# Editing a minibinder against an archaeal F420 ligase-like protein

The target was an archaeal coenzyme F420:L-glutamate ligase-like domain-containing protein.

Target sequence: MITTPVTEIPLVSPGDDVGGLLLNGLSENEIELENGDMIVVAQTIVSKAEGNVVNLESVRPSSEAERFGEELGKDPRKMEMILRETESIVRQAHVLISQTKHGFVCANAGVDSSNVGEGKVTLLPRDPDRSAKEIRDLILEEIGKRVGVIISDSWGRPFRLGAVGFAIGIAGIKPLEDLRGRKDAYGRELKSTSVAPPDALAAVASLDMGEADEKIPAVVIRDPPCELKEGSISDLIRSEEKDLFR

Starting binder: STEFLEELLAILEDEDKELSIEELRGIGEIAIFYLEEWVEESKDNPKRESYLRRVIAAIELMIEMSNYDPDPEVYRAIEIAIFRIAIRRLS

This is the structural model for those sequences.
């Protein structure tokens, strides 16, 4: 398994074609894609291209957003966007842990003020699986290669220091392998799914993506230990009754 | 220095060695032990400290996932990739 960072991708504006920018970046880096490659793309460039950027000056906070802003010591306009992106509140502490409408459980419902202009926030892509499929389909159409695509974000982990990459959208990669009915090393039947290749590949790719000033928004993974298969990111989302942290 | 990662990588890349999932986890835990020492030595270099913590996070994720996937060939391939990238970036 070999990773190659895709440099030379410009700052992304609303309406930009992420797949087109990616293809240009691959050409400038002399990276030739092969069938079976996996491409990890940072959600930030997808969100910006799709126009998921909000100017906080245009936001009129509700009384609930004002109350949360006061309680948490945060901009009530940012709290308004967090609440709009929140399906349910999981925990309130010094930060709001929300379930998004996608089903993700993360800080601030994925609303982020990093890597945008002053007074602005980004929201997560509306349908990250669709975003991934559009990129994959453009690659097949333009250069005739069958690849998998992972939209990634970087999140902190419970009980541990350090952020790591996670998959939030997928195309052409199975999110979980169902191991129920298979046997462990002691011949016992496995009771749960245990393989999440998209999250493993997102974590590996994050080591090449780097931090803010490096700004490598995409990584090509050659010879991944998985095959191209269709799946949905929803298959990685743990059901509420099985979530040990709620 | 990256010398400990290079030594562990040499074990992982030896095609004549069959490694159990337990041995692969052990290699990951050894790597984390030395990486944590390096984090402590990197308090005056925030970029290196941050990157070392990302490497540790990736290895910890793989150890967690290995509790549910007994395929040592998949785990080994990913662990090799983590060590190779870390050596390249930290050298």
């Amino acid at each position: 398994m070999i990773t190659t960072p895709v440099t030379e991708i410009p700052l992304v504006s609303p309406g930009d074609d992420v797949g087109g920018l990616l293809l240009n970046g691959l050409s400038e880096n002399e990276i030739e894609l092969e069938n079976g490659d996996m491409i990890v793309v940072a959600q930030t460039i997808v969100s910006k291209a799709e126009g998921n950027v909000v100017n906080l000056e245009s936001v009129r906070p509700s009384s609930e957003a004002e109350r949360f802003g006061e309680e948490l010591g945060k901009d009530p306009r940012k709290m308004e966007m967090i609440l709009r992106e929140t399906e349910s509140i999981v925990r309130q502490a010094h930060v709001l842990i929300s379930q998004t409408k996608h089903g993700f459980v993360c800080a601030n419902a994925g609303v982020d003020s990093s890597n945008v202009g002053e007074g602005k926030v980004t929201l997560l892509p509306r349908d990250p699986d669709r975003s991934a499929k559009e990129i994959r389909d453009l690659i097949l159409e333009e250069i005739g290669k069958r690849v998998g695509v992972i939209i990634s974000d970087s999140w902190g982990r419970p009980f541990r220091l350090g952020a790591v990459g996670f998959a939030i959208g997928i195309a052409g990669i199975k999110p979980l392998e169902d191991l129920r009915g298979r046997k462990d090393a002691y011949g016992r039947e496995l009771k749960s799914t245990s393989v999440a290749p998209p999250d493993a590949l997102a974590a590996v790719a994050s080591l090449d993506m780097g931090e803010a000033d490096e700004k490598i928004p995409a990584v090509v993974i050659r010879d991944p230990p998985c095959e191209l298969k269709e799946g949905s990111i929803s298959d990685l989302i743990r059901s509420e009754e099985k979530d040990l942290f709620r | 220095s990256t010398e400990f990662l290079e030594e562990l990588l040499a074990i992982l890349e030896d095609e004549d060695k069959e490694l159990s999932i337990e041995e692969l986890r052990g290699i990951g835990e050894i790597a984390i032990f030395y990486l944590e020492e390096w984090v402590e030595e990197s308090k005056d270099n925030p970029k290196r400290e941050s990157y070392l913590r990302r490497v540790i996070a990736a290895i910890e994720l793989m150890i967690e996932m290995s509790n549910y996937d007994p395929d040592p060939e998949v785990y080994r391939a990913i662990e090799i990739a983590i060590f190779r990238i870390a050596i390249r970036r930290l050298s």

All structures and effects on binding here were computed, not measured in an experiment.

## A57Y

A57Y made the modelled interaction much weaker. The binder's A57, in helix 3, had grazed target R157, A163 and V164, and the variant had no reliable pose. There was probably too little room for a tyrosine ring.

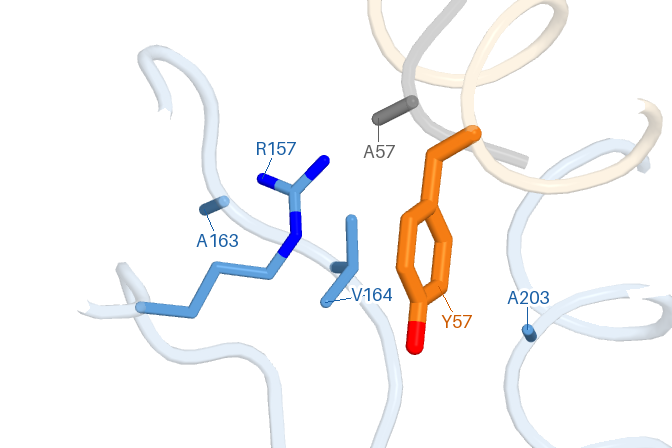
A57Y near R157, A163 and V164, with the old side chain gray, the new one orange and target residues blue. Only one of the repeated predictions is pictured each time, with dashes for its possible hydrogen bonds; the description keeps to bonds found in a majority of the models.

## R54W/A77W/I78V

R54W/A77W/I78V ranked far worse than the start. R54 had packed on target L207, hydrogen-bonded to the G210 backbone and paired with E211. In binder helix 4, A77 had brushed target M1 and I78 had rested on P225. Lost charge or added bulk could have hurt, but without a credible pose the edits could not be separated.

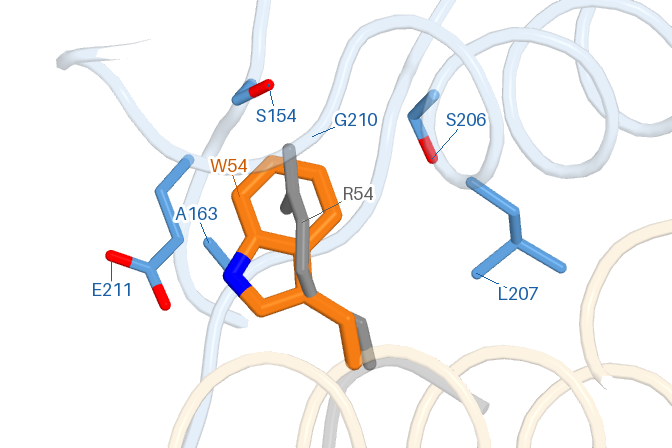
R54W beside target L207, G210 and E211.

## S50P/E60H/R89L

S50P/E60H/R89L was predicted to diminish binding sharply, and gave no dependable complex. S50 had hydrogen-bonded to target E211, while E60 had formed salt bridges with R157 and R160, and R89 with D208 and E214. Charge pairing probably suffered on both binder helices, and proline may have distorted helix 3.

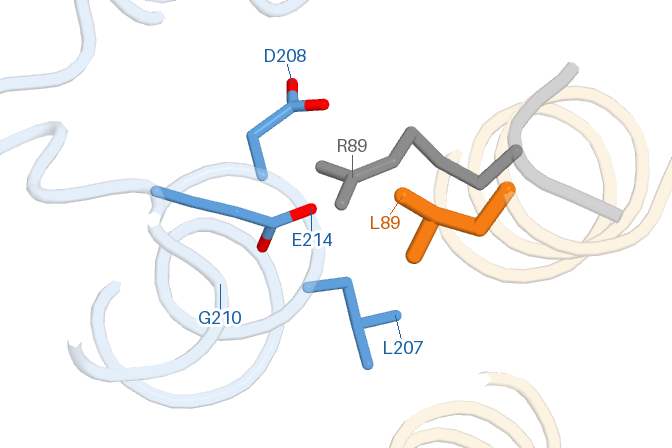
R89L near target D208 and E214, with the variant laid onto the earlier pose.

## K47I/A58E/I85V

With K47I/A58E/I85V, the modelled interaction became far weaker and its geometry uncertain. K47 had paired with target D213, A58 had sat against L207, and I85 had covered T3, L207 and D208. A carboxylate beside leucine was a plausible liability, as were the lost lysine and shortened isoleucine.

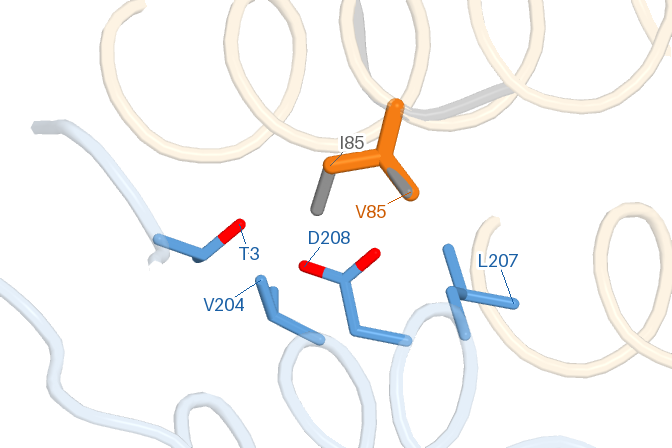
I85V near target T3, L207 and D208, superimposed on the earlier pose.

## R54P/I82W/R84K

R54P/I82W/R84K was expected to reduce affinity greatly, and no trustworthy pose emerged. R54 and I82 had both packed on target L207, whereas R84 had only skimmed M1. Proline removed the charge facing target E211 and risked bending the helix, while tryptophan may have crowded L207.

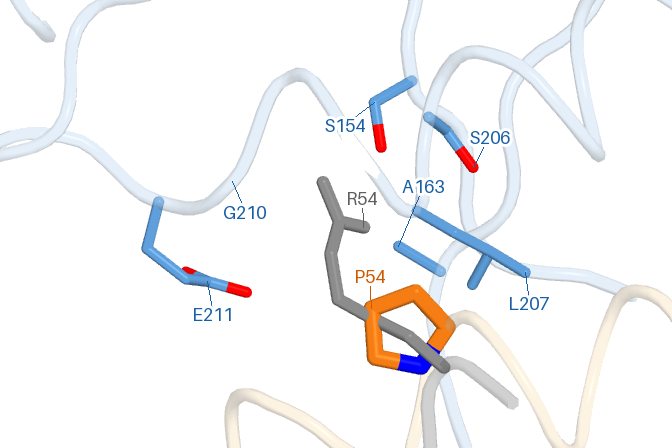
R54P near target L207, G210 and E211, placed on the earlier pose.

## E60K

E60K alone ranked far worse, with no convincing docked arrangement. The binder's glutamate had formed salt bridges with target R157 and R160, so lysine presumably turned attraction into repulsion.

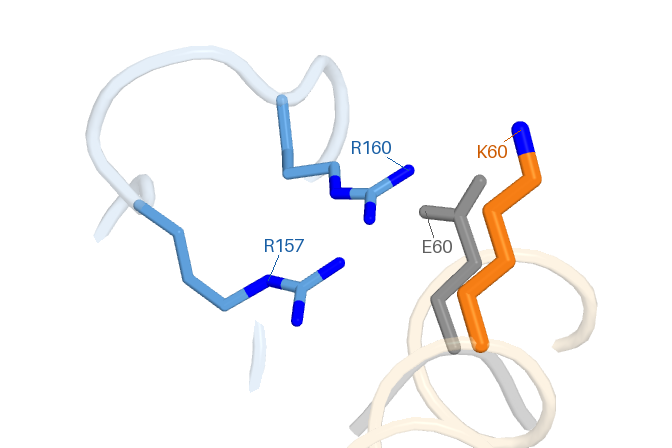
E60K beside target R157 and R160.

## R53Y

R53Y strengthened the modelled interaction and became the best design so far. Arginine had hardly reached target L161, but tyrosine packed against it, suggesting that a broad ring suited this loop leucine. Binder A77 also gained packing on target P225, and I85 on V204.

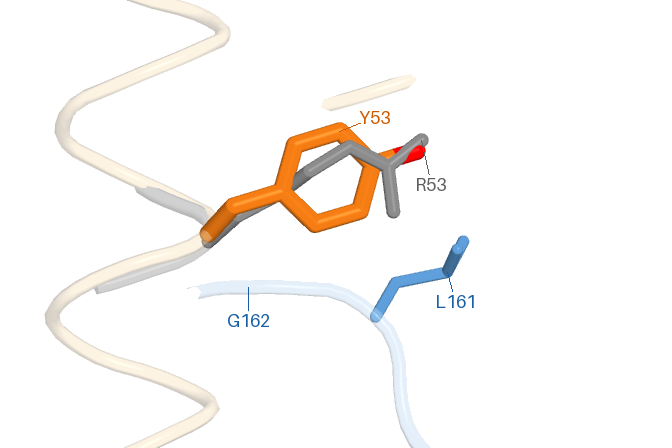
R53Y beside target L161 and G162.

## P70V

P70V left predicted binding about the same and was not kept. Proline and valine in this binder loop both packed on target V195, so one compact nonpolar group apparently served as well as another.

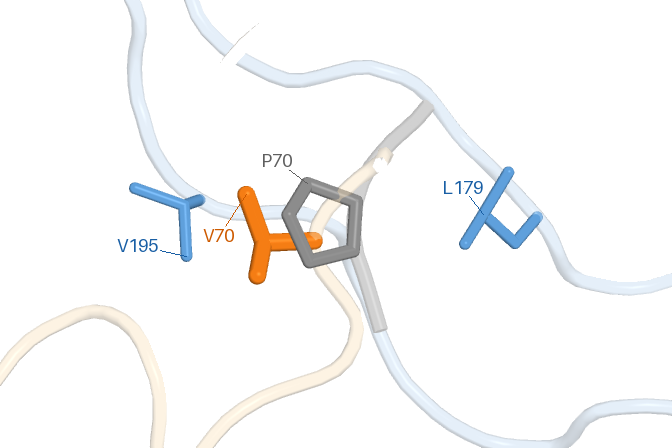
P70V near target L179 and V195.

## P46N/V55W/R89Y

P46N/V55W/R89Y ranked far below the R53Y design and could not be docked reliably. P46 had lacked a consistent contact, and V55 had just brushed target L207. R89 had hydrogen-bonded to the target backbone at L207 and D208 and paired with E214. Losing that arginine was one suspect, and the bulk of W55 another.

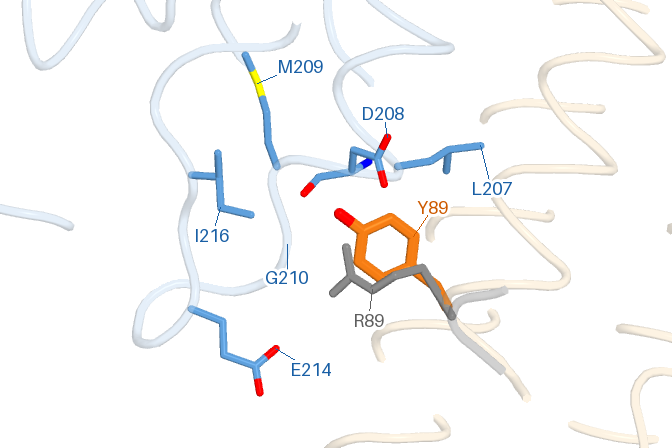
R89Y near target L207, D208 and E214, overlaid on the earlier pose.

## M65V

M65V was predicted to diminish binding. Methionine had packed on target V195 and A200, whereas valine made no lasting contact, perhaps because it was too short. Binder D69 picked up target V195, but A77 lost P225.

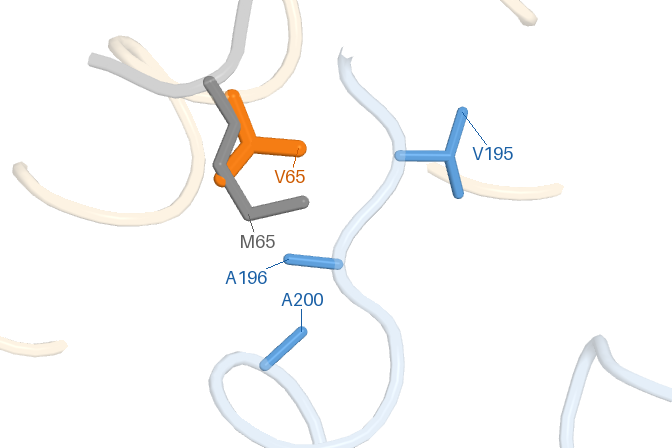
M65V near target V195, A196 and A200.

## V55A/A57Y/I82V

V55A/A57Y/I82V weakened the modelled interaction greatly and left the pose unresolved. V55 had lightly touched target L207, I82 had packed on V204 and L207, and A57 had skimmed R157 and L161 through V164. Since A57Y had been very costly alone, it may have sufficed here; trimming the other side chains brought no rescue.

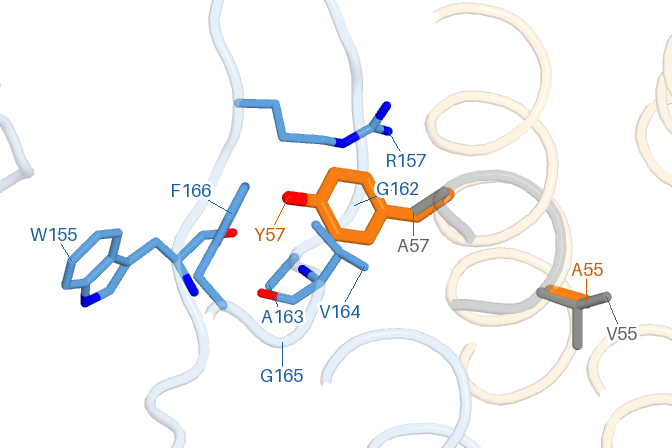
A57Y and V55A with target R157 and G162 through F166, laid onto the earlier pose.

## M65Q

M65Q was expected to enhance affinity and joined R53Y in the best design so far. Glutamine only grazed target V195, A196 and A200, giving up methionine's packing, while binder I78 gained packing on A200. Because valine had also lost that packing and ranked worse, the direct contacts did not explain the gain. A long, polar side chain may have let the neighbors settle better.

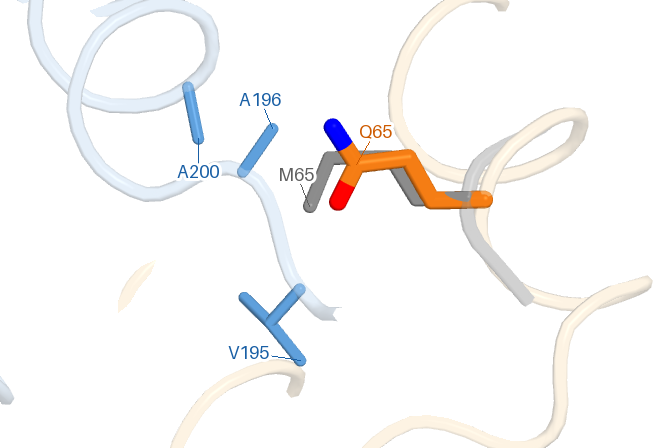
M65Q near target V195, A196 and A200.

## V74S

V74S ranked worse than the R53Y/M65Q design. Valine had spanned target V195 and P225, but serine kept only P225, probably being too small and polar to cover both. Binder A77 lost target P225 and I78 traded A200 for M1, while D69 gained L179.

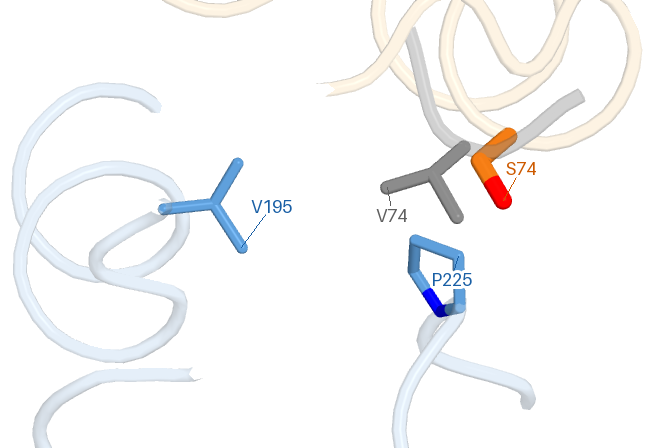
V74S near target V195 and P225.

## S42N

S42N was predicted to cut binding severely, and no reliable complex was found. S42 lay in a binder loop with no persistent target contact, so the interface offered no explanation. An effect on the binder's own fold was possible.

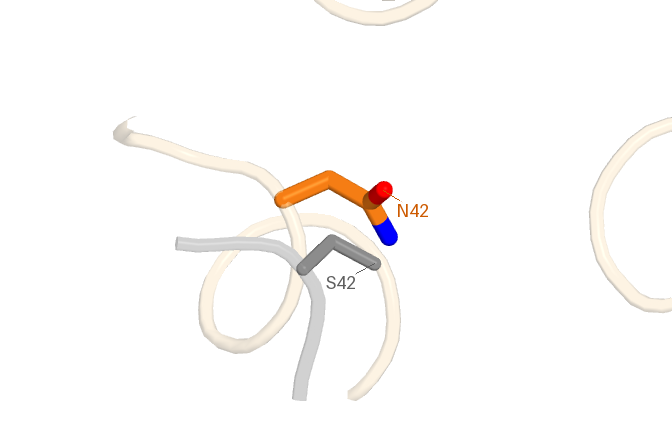
S42N on the earlier pose, with no target residue close enough to draw.

## A81E

A81E made the modelled interaction much weaker. Alanine had packed on target V204; glutamate instead lay against M1, I2 and T3, hydrogen-bonding to the backbone and side chain of T3. As with V74S, binder A77 lost target P225, I78 traded A200 for M1, and D69 gained L179. The new bonds apparently could not repay the disturbed hydrophobic packing along helix 4.

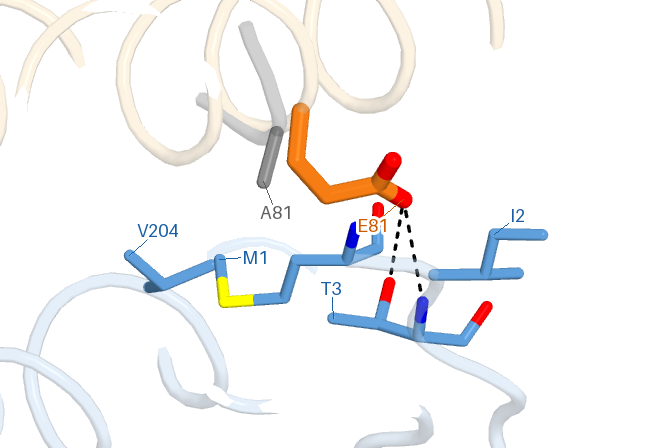
A81E among target M1, I2, T3 and V204.

## Y68K/P70M/D71P

Y68K/P70M/D71P was predicted to boost binding and was carried forward with R53Y and M65Q. Y68 had grazed target T193 and R238, whereas K68 held no stable contact. M70 packed on target V195 as proline had, and neither residue at binder position 71 engaged the target consistently. Binder E64, however, gained salt bridges with target R157 and R160. The altered loop may have repositioned the end of helix 3, though no single edit could be credited.

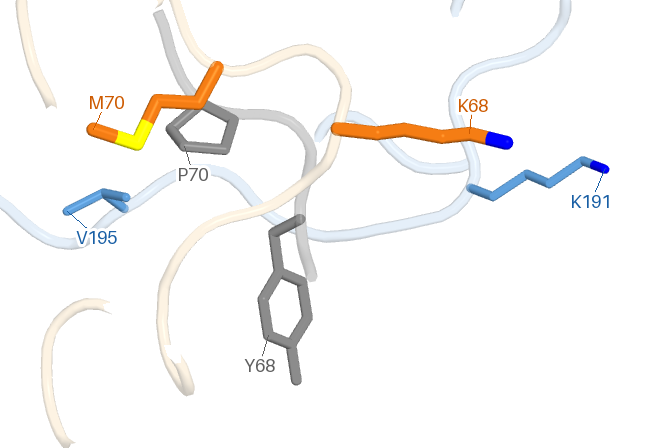
Y68K and P70M near target K191 and V195, with the old binder laid onto the new pose.

## R54Y

R54Y ranked worse than the best design so far. Arginine had packed on target S206 and L207 and paired with E211. Tyrosine kept S206, added A163 and hydrogen-bonded to S154, but gave up L207 and E211. Binder A57 gained packing on target R157, while E64 lost its salt bridges. The lost charge pairs probably outweighed the new contacts.

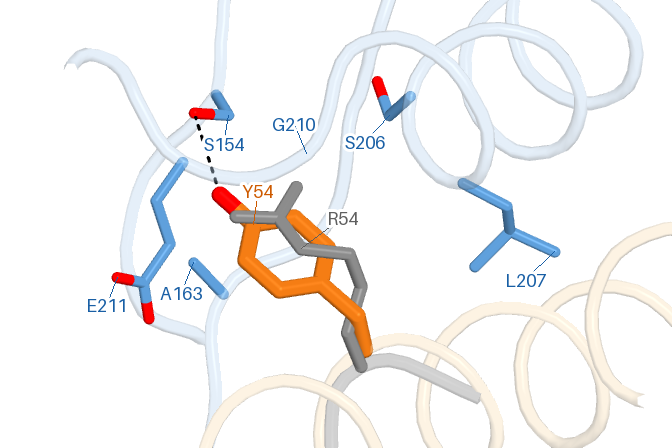
R54Y among target S154, A163, S206, L207 and E211.

## The final design

The best design overall carried R53Y/M65Q/Y68K/P70M/D71P. It ranked far better than the start, and its interface was predicted with confidence.

Final binder: STEFLEELLAILEDEDKELSIEELRGIGEIAIFYLEEWVEESKDNPKRESYLYRVIAAIELMIEQSNKDMPPEVYRAIEIAIFRIAIRRLS

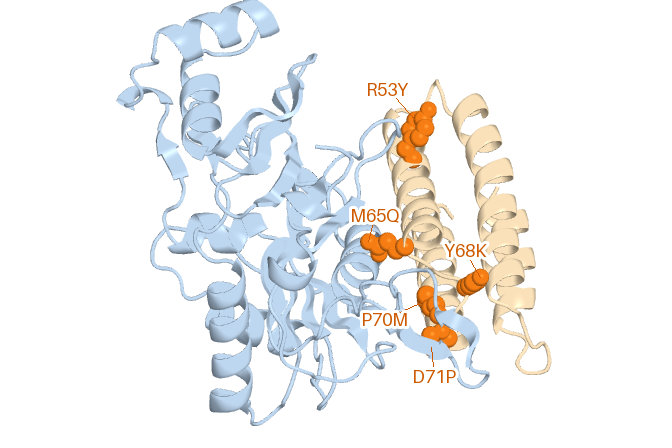
The final complex, with the target pale blue, the binder pale orange and the changed side chains as orange spheres.

## What this target wants from a binder

The predictions favored a hydrophobic center built on binder helices 3 and 4. Binder Y51, A58, I82 and I85 gathered around target L207, with the isoleucines also reaching V204, while V74, A77 and I78 covered P225. An aromatic ring at binder position 53 suited target L161, and nonpolar residues at 70 suited V195. Alanine was preferred at 57 and 81, and glutamine at 65 outranked both methionine and valine.

Around that center, the models favored matched charges: binder E60 and E64 facing target R157 and R160, R54 facing E211, and R88 and R89 facing the acidic D208 and E214 patch. Single edits supported the roles of E60 and R54, whereas R89 was only changed in combination.

The computed results argued against bulk at binder position 57, a positive charge at 60, serine at 74, glutamate at 81 and asparagine at the non-contacting position 42. They also disfavored new hydrogen bonds that came at the expense of existing packing or salt bridges.